# Fitting a minibinder to an arginine-rich surface of SrrA

How does a small protein grip a surface that is mostly polar? This site on the transcriptional regulatory protein SrrA, from an uncultured Oscillibacter species, offers one valine among arginines, glutamines and threonines. Water already solvates such groups well, so a binder must make up for the water it displaces.

We follow an 83-residue minibinder through a series of mutants, each made from the best design so far, called the parent. All structures and outcomes here are computed predictions, and none has been checked by experiment.

Target sequence: MMELVSRVRALLRRAGQGAQRRTLSCGAVTLDHDRHEVRVSDQPVSLTLKEYDLLHFLVRNPGMVFTREKLLSDVWGYDYEGGTRTVDVHVQTLRQKLGESAKIIQTVRGVGYRAGEGRT

Starting binder: SEEEIMPLLLELAEPAMDIKDEAVEIGDEGELYDGAMKIFNITMTQIQNGKTKAERQAILNKGKAKLAEVRKKVDAKKAALNQ

In silico complex, binder last:
Amino acid sequence: MMELVSRVRALLRRAGQGAQRRTLSCGAVTLDHDRHEVRVSDQPVSLTLKEYDLLHFLVRNPGMVFTREKLLSDVWGYDYEGGTRTVDVHVQTLRQKLGESAKIIQTVRGVGYRAGEGRT
Amino acid sequence: SEEEIMPLLLELAEPAMDIKDEAVEIGDEGELYDGAMKIFNITMTQIQNGKTKAERQAILNKGKAKLAEVRKKVDAKKAALNQ
């Protein structure tokens, strides 16, 4: 059991290393996708799995605006039975945890959400 | 604990986010929009810091009551705009 799990993990790491670096940044926020770790100004931040997935999705598509329906489908899955309010709640809990870097998650009023450095 | 809190946050979000969306539709992105979001964010933090299920439910109920007052203002403004 444990030996098989270890071998599977090693194969997955090698596949990820051969493609591209899985580190993303937006402003002071850095995501290490291989470790599922987030840092804000180099300080670690503890996110739930769905908070991480939402942040990762937005940051890997910088500047793109996504509706709540699209985010729900792509981050939670098309078979998720919750409503789009799930997205709104996770955006707010994520902003709370990002502190001053919450500005990288932008609300486009009447449309949805996007990631950006909060310039203008 | 996350599994216990998330349903409460979703219950809070329904009235709060309805008000937020309707405020955008009626062009009141100041008082009504910001008011609903402030109530949501403060109540969310209080729920997360609650020590018992009963305490979290009481906090949720108070937050929903505050949102109900904002809902009255939204409904009144919508009725005036439909004149």

In the starting model, the binder's first helix lies against target Arg85 and Val89, its second helix meets target Gln92 and Gln96, and the loop between them reaches target Arg109.

## 1. Glu14Gly/Gln48Met

Q: Binder Glu14, in helix 1, forms a salt bridge with target Arg85, and binder Gln48, in helix 2, hydrogen-bonds to target Gln96. Would Glu14Gly/Gln48Met bind any differently from the parent?

A: Yes, far more weakly, the prediction says, and the parent stays. No reliable bound arrangement emerges. Both polar partners are removed and glycine may loosen the helix, but we cannot apportion the blame.

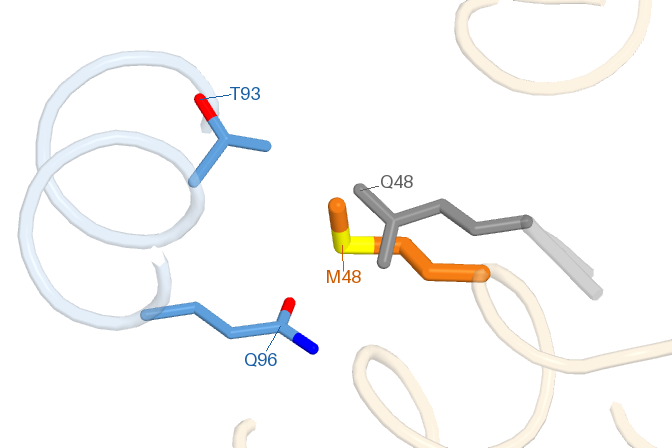
Gln48Met, with the old side chain in gray, the new one in orange, and target Thr93 and Gln96 in blue. The close-ups each come from a single predicted structure, whose polar contacts are dashed; the discussion ignores those that don't recur across predictions.

## 2. Asp18Pro/Thr45Asp

Q: Binder Asp18, in helix 1, pairs with target Arg85, while binder Thr45, in helix 2, hydrogen-bonds to target Gln96. Would binding be better or worse after Asp18Pro/Thr45Asp?

A: Much worse, as modelled, so neither is kept. Proline merely rests against Arg85, the new aspartate hardly reaches Gln96, and binder Asp21 also loses its bridge to Arg85. Lost polar bonds and a proline-strained helix could both contribute.

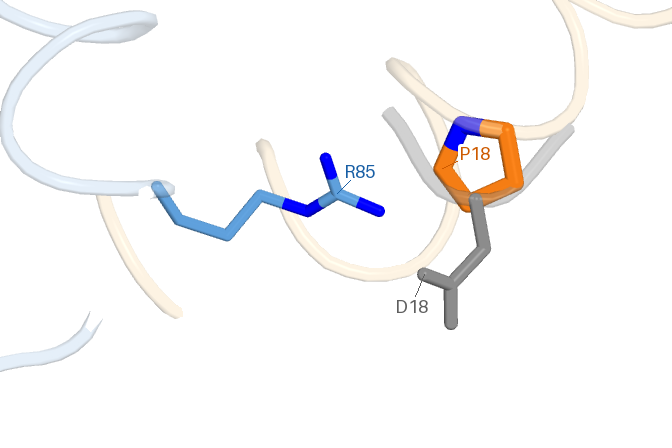
Asp18Pro beside target Arg85.

## 3. Phe40His

Q: Binder Phe40, in helix 2, lies against target Gln92. Which word suits the binding of Phe40His, stronger or weaker?

A: Weaker, by a wide predicted margin, and phenylalanine stays. The mutant cannot be placed on the target with confidence. Histidine keeps a ring, but perhaps one too small and polar for this spot.

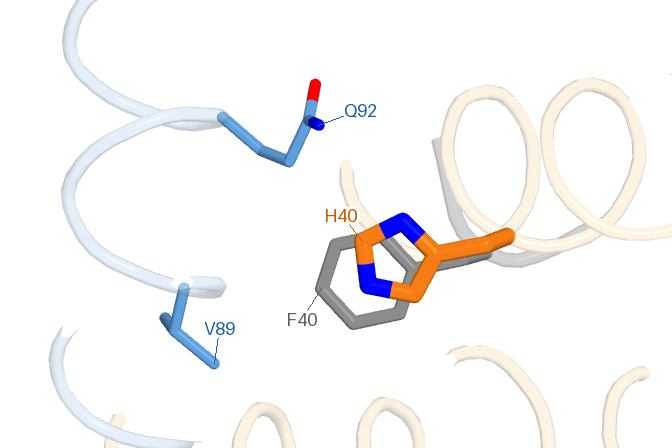
Phe40His with target Val89 and Gln92.

## 4. Gly35Ala

Q: Binder Gly35, in helix 2, makes no consistent contact with the target. How does Gly35Ala compare with the parent?

A: It is predicted to outperform the parent, and takes its place. Alanine makes no lasting contact either. Elsewhere, binder Glu14 gains packing against target Arg85, while binder Asp21 loses its bridge to that arginine. A plausible explanation is internal, since alanine favors a helix more than glycine does.

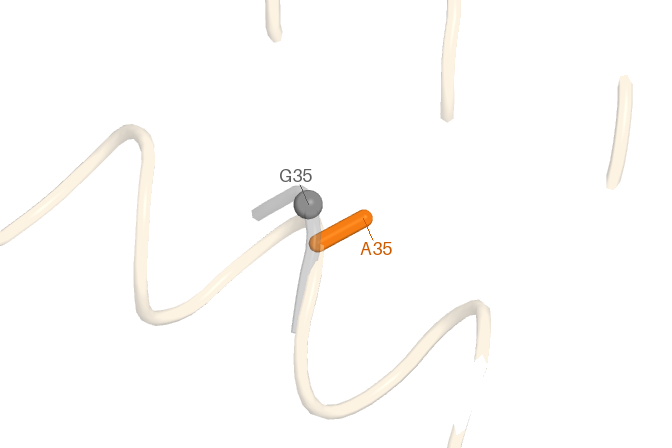
Gly35Ala, with no target residue near enough to draw.

## 5. Leu9Val/Tyr33Leu

Q: Binder Leu9, in helix 1, presses against target Val89, and binder Tyr33, in helix 2, grazes target Thr107 and Arg109. Does Leu9Val/Tyr33Leu leave binding intact?

A: No, predicted binding is severely impaired, and the pair is dropped. No convincing complex forms. Valine is shorter and less suited to a helix, and position 33 loses its ring, so either could be responsible.

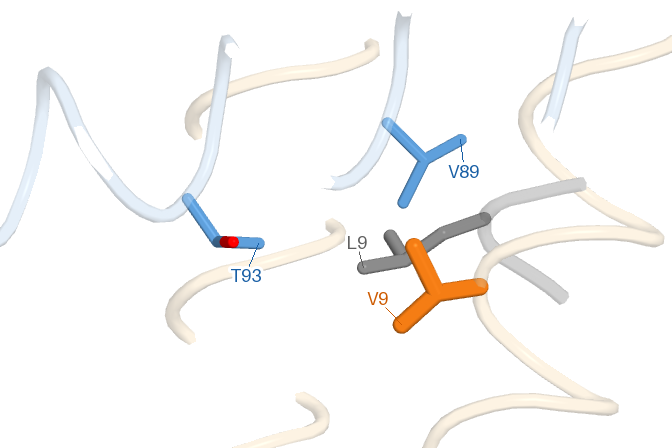
Leu9Val with target Val89 and Thr93.

## 6. Met6Leu

Q: Binder Met6, in helix 1, spans target Val89 and His90. Would Met6Leu change how the binder holds the target?

A: Yes, the computed hold is much weaker, so methionine stays. Leucine keeps His90 but loses Val89. Farther away, binder Val24, Met37 and Met44 lose their packing with target Arg109, Gln92 and Thr93, respectively. The branched side chain may shift how the whole binder sits.

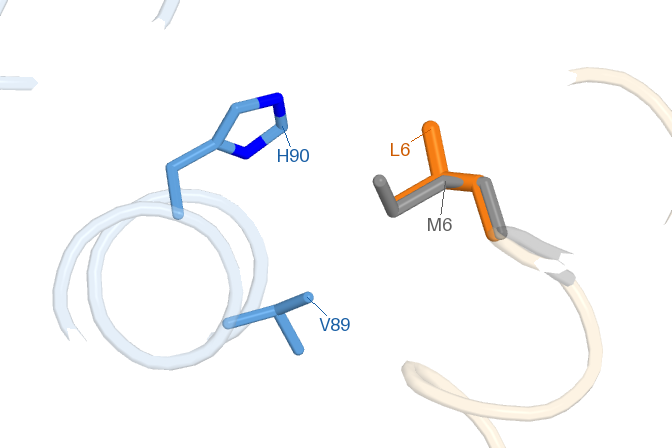
Met6Leu beside target Val89 and His90.

## 7. Tyr33Phe

Q: Binder Tyr33 only brushes target Thr107 and Arg109. Is binding better or worse once Tyr33Phe removes its hydroxyl?

A: Far worse in the prediction, and tyrosine is retained. Phenylalanine settles against Arg109, and at target Arg85, binder Asp21 regains its bridge while binder Glu14 loses its packing. These contacts do not explain the loss, though the hydroxyl seems to matter.

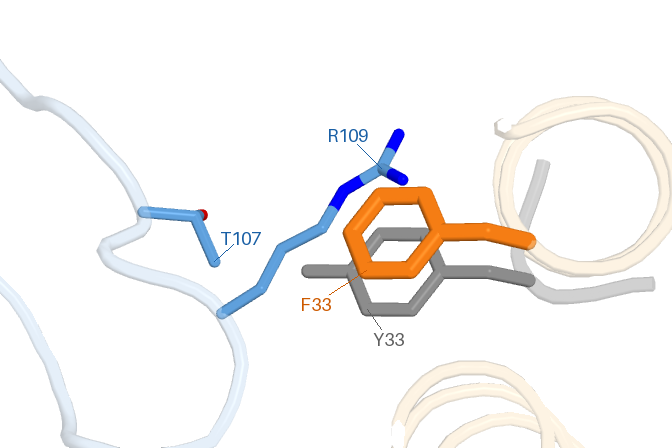
Tyr33Phe with target Thr107 and Arg109.

## 8. Phe40Gly

Q: Phe40Gly removes the binder side chain that leans on target Gln92. Is binding stronger or weaker?

A: Much weaker, as computed, and the parent stands. The model finds no dependable placement. Taken with the histidine mutant, this suggests that position 40 needs a large nonpolar side chain.

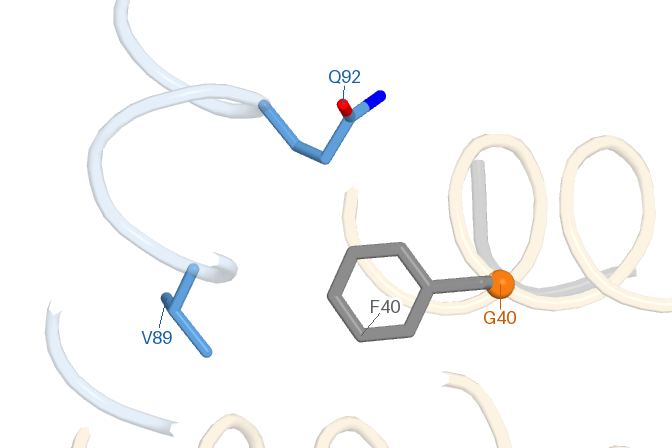
Phe40Gly laid onto the parent's pose, with target Val89 and Gln92.

## 9. Gly30Asp/Ala36Pro

Q: Binder Gly30, in the loop, skims target Arg109, while binder Ala36, in helix 2, has no regular target contact. How would you judge Gly30Asp/Ala36Pro against the parent?

A: It is expected to do better, and both replacements join Gly35Ala in the new parent. Neither new residue steadily touches the target, but binder Glu29 gains packing and a salt bridge with Arg109. At target Arg85, binder Asp21 recovers its bridge and binder Glu14 loses its packing. The pair may reshape the loop and the nearby helix to present Glu29, though neither replacement can be credited alone.

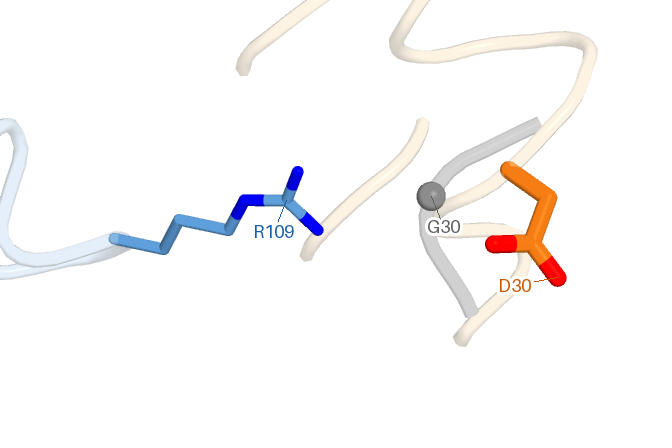
Gly30Asp near target Arg109.

## 10. Asn41His

Q: Binder Asn41, in helix 2, hydrogen-bonds to target Gln92. Does binding survive Asn41His unharmed?

A: No, modelled binding suffers greatly, and asparagine stays. The binder's position becomes uncertain. Histidine can form hydrogen bonds, but its bulkier ring probably cannot reproduce the amide's geometry.

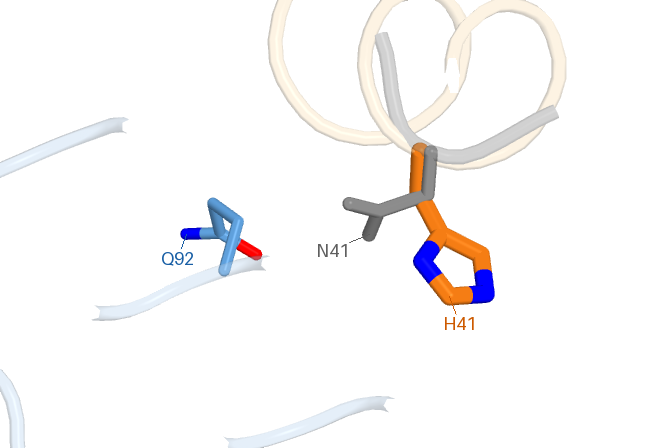
Asn41His beside target Gln92.

## 11. Leu10Ala

Q: Binder Leu10, in helix 1, nestles among target Arg85, Thr86 and Val89. Would Leu10Ala bind any differently?

A: Yes, it is predicted to bind far more weakly and is set aside. Alanine keeps only a glancing contact with Val89, likely leaving a gap that leucine fills.

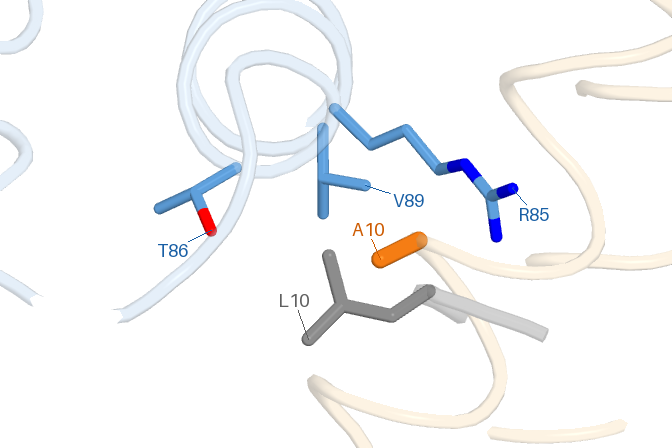
Leu10Ala with target Arg85, Thr86 and Val89.

## 12. Glu2Leu

Q: Binder Glu2, at the start of helix 1, rests against target Thr48. Would the binder do better or worse after Glu2Leu?

A: Much worse, by the calculation, so glutamate remains. Leucine touches both Thr48 and target Glu51, so lost contacts are no explanation. Possibly the negative charge helps stabilize the helix's amino end.

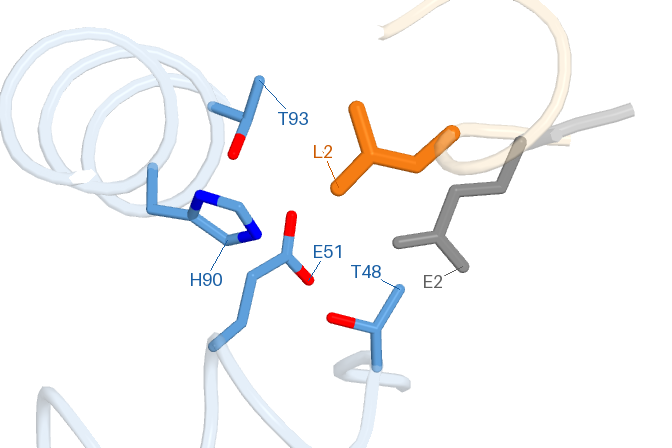
Glu2Leu with target Thr48, Glu51, His90 and Thr93.

## 13. Met44Thr

Q: Binder Met44, in helix 2, stretches across target Gln92, Thr93 and Gln96. Would you call the binding of Met44Thr stronger or weaker?

A: Weaker, with a large predicted loss, and methionine is kept. No trustworthy bound structure appears. Short, polar threonine probably cannot cover the same surface.

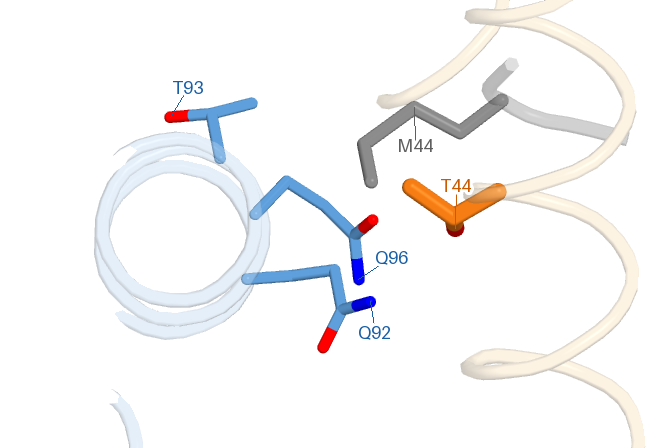
Met44Thr with target Gln92, Thr93 and Gln96.

## 14. Met17Phe

Q: Binder Met17, in helix 1, lies against target Arg85 and Asp88. How does Met17Phe measure up to the parent?

A: It comes out ahead in the prediction and becomes the parent. Phenylalanine keeps both contacts and also reaches target Gln92. Its broad, rigid ring plausibly covers these side chains more fully.

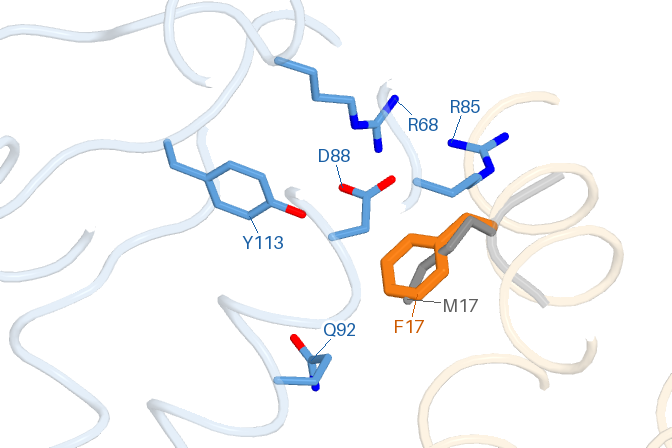
Met17Phe with target Arg68, Arg85, Asp88, Gln92 and Tyr113.

## 15. Asp18His/Gln48Asn

Q: Binder Asp18 bridges to target Arg85, and binder Gln48 hydrogen-bonds to target Gln96. Does Asp18His/Gln48Asn preserve binding?

A: No, expected binding falls sharply, and neither is carried forward. Each new residue scarcely meets its partner. Binder Glu14 gains a bridge to Arg85, but binder Asp21 loses its bridge to target Arg68, and binder Glu29 loses its backbone hydrogen bond to target Arg109. The missing charge, the shorter amide or both may be the cause.

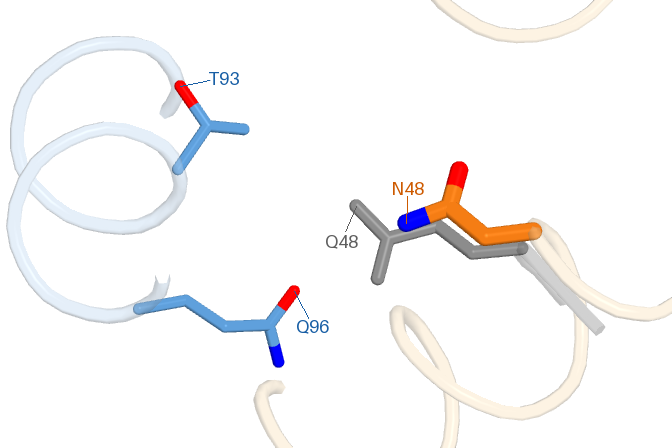
Gln48Asn with target Thr93 and Gln96.

## 16. Ala16Val

Q: Binder Ala16, in helix 1, has no persistent target contact. Would Ala16Val make any difference to binding?

A: Yes, modelled binding is far weaker, and alanine stays. Valine does not engage the target either, yet binder Phe17 loses target Gln92, and binder Asp21 loses its bridge to target Arg68. Binder Lys20 no longer sits near that like-charged arginine, which evidently does not compensate. The extra bulk may displace helix 1.

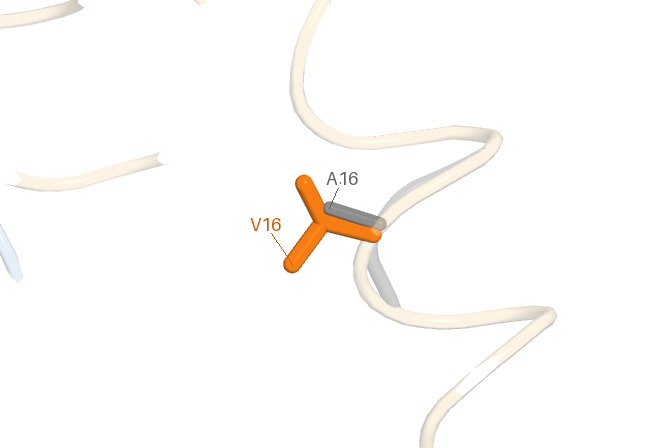
Ala16Val, with no target residue close enough to show.

## What this target asks of a binder

The best design carries Met17Phe/Gly30Asp/Gly35Ala/Ala36Pro. It is predicted to be far better than the start, and its interface is modelled with confidence.

Final binder: SEEEIMPLLLELAEPAFDIKDEAVEIGDEDELYDAPMKIFNITMTQIQNGKTKAERQAILNKGKAKLAEVRKKVDAKKAALNQ

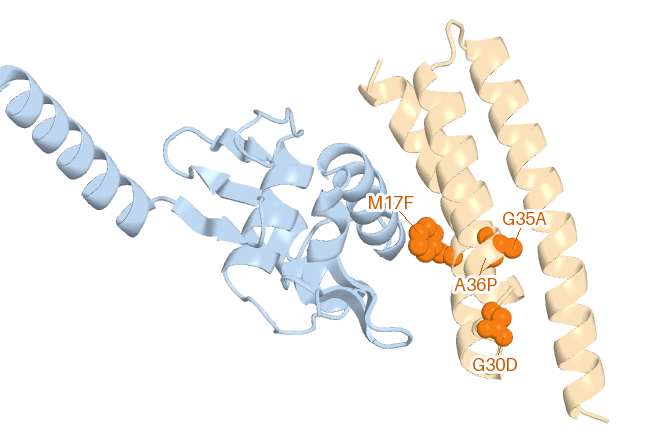
The final complex, with the target in pale blue, the binder in pale orange, and side chains that differ from the start as orange spheres.

Polar as the site is, the predictions favor large nonpolar side chains at its center. Binder Met6, Leu9 and Leu10 surround target Val89, binder Phe17 covers target Arg85, Asp88 and Gln92, and binder Phe40 and Met44 also lie against Gln92.

Around this packing, the favored design answers arginines with acids: binder Asp18 and Asp21 meet target Arg85, Asp21 also meets target Arg68, and binder Glu29 meets target Arg109. Beside that arginine, binder position 33 does better with tyrosine than phenylalanine. The glutamines receive neutral hydrogen-bond partners, binder Asn41 for target Gln92 and binder Thr45 and Gln48 for target Gln96, although the latter two are never replaced alone.

The predictions argue against shrinking the central side chains, disturbing those polar partners, or assuming that a conservative swap such as Met6Leu is harmless. They also favor attention to residues that do not touch the target, where alanine does better than glycine at binder position 35 and much better than valine at position 16.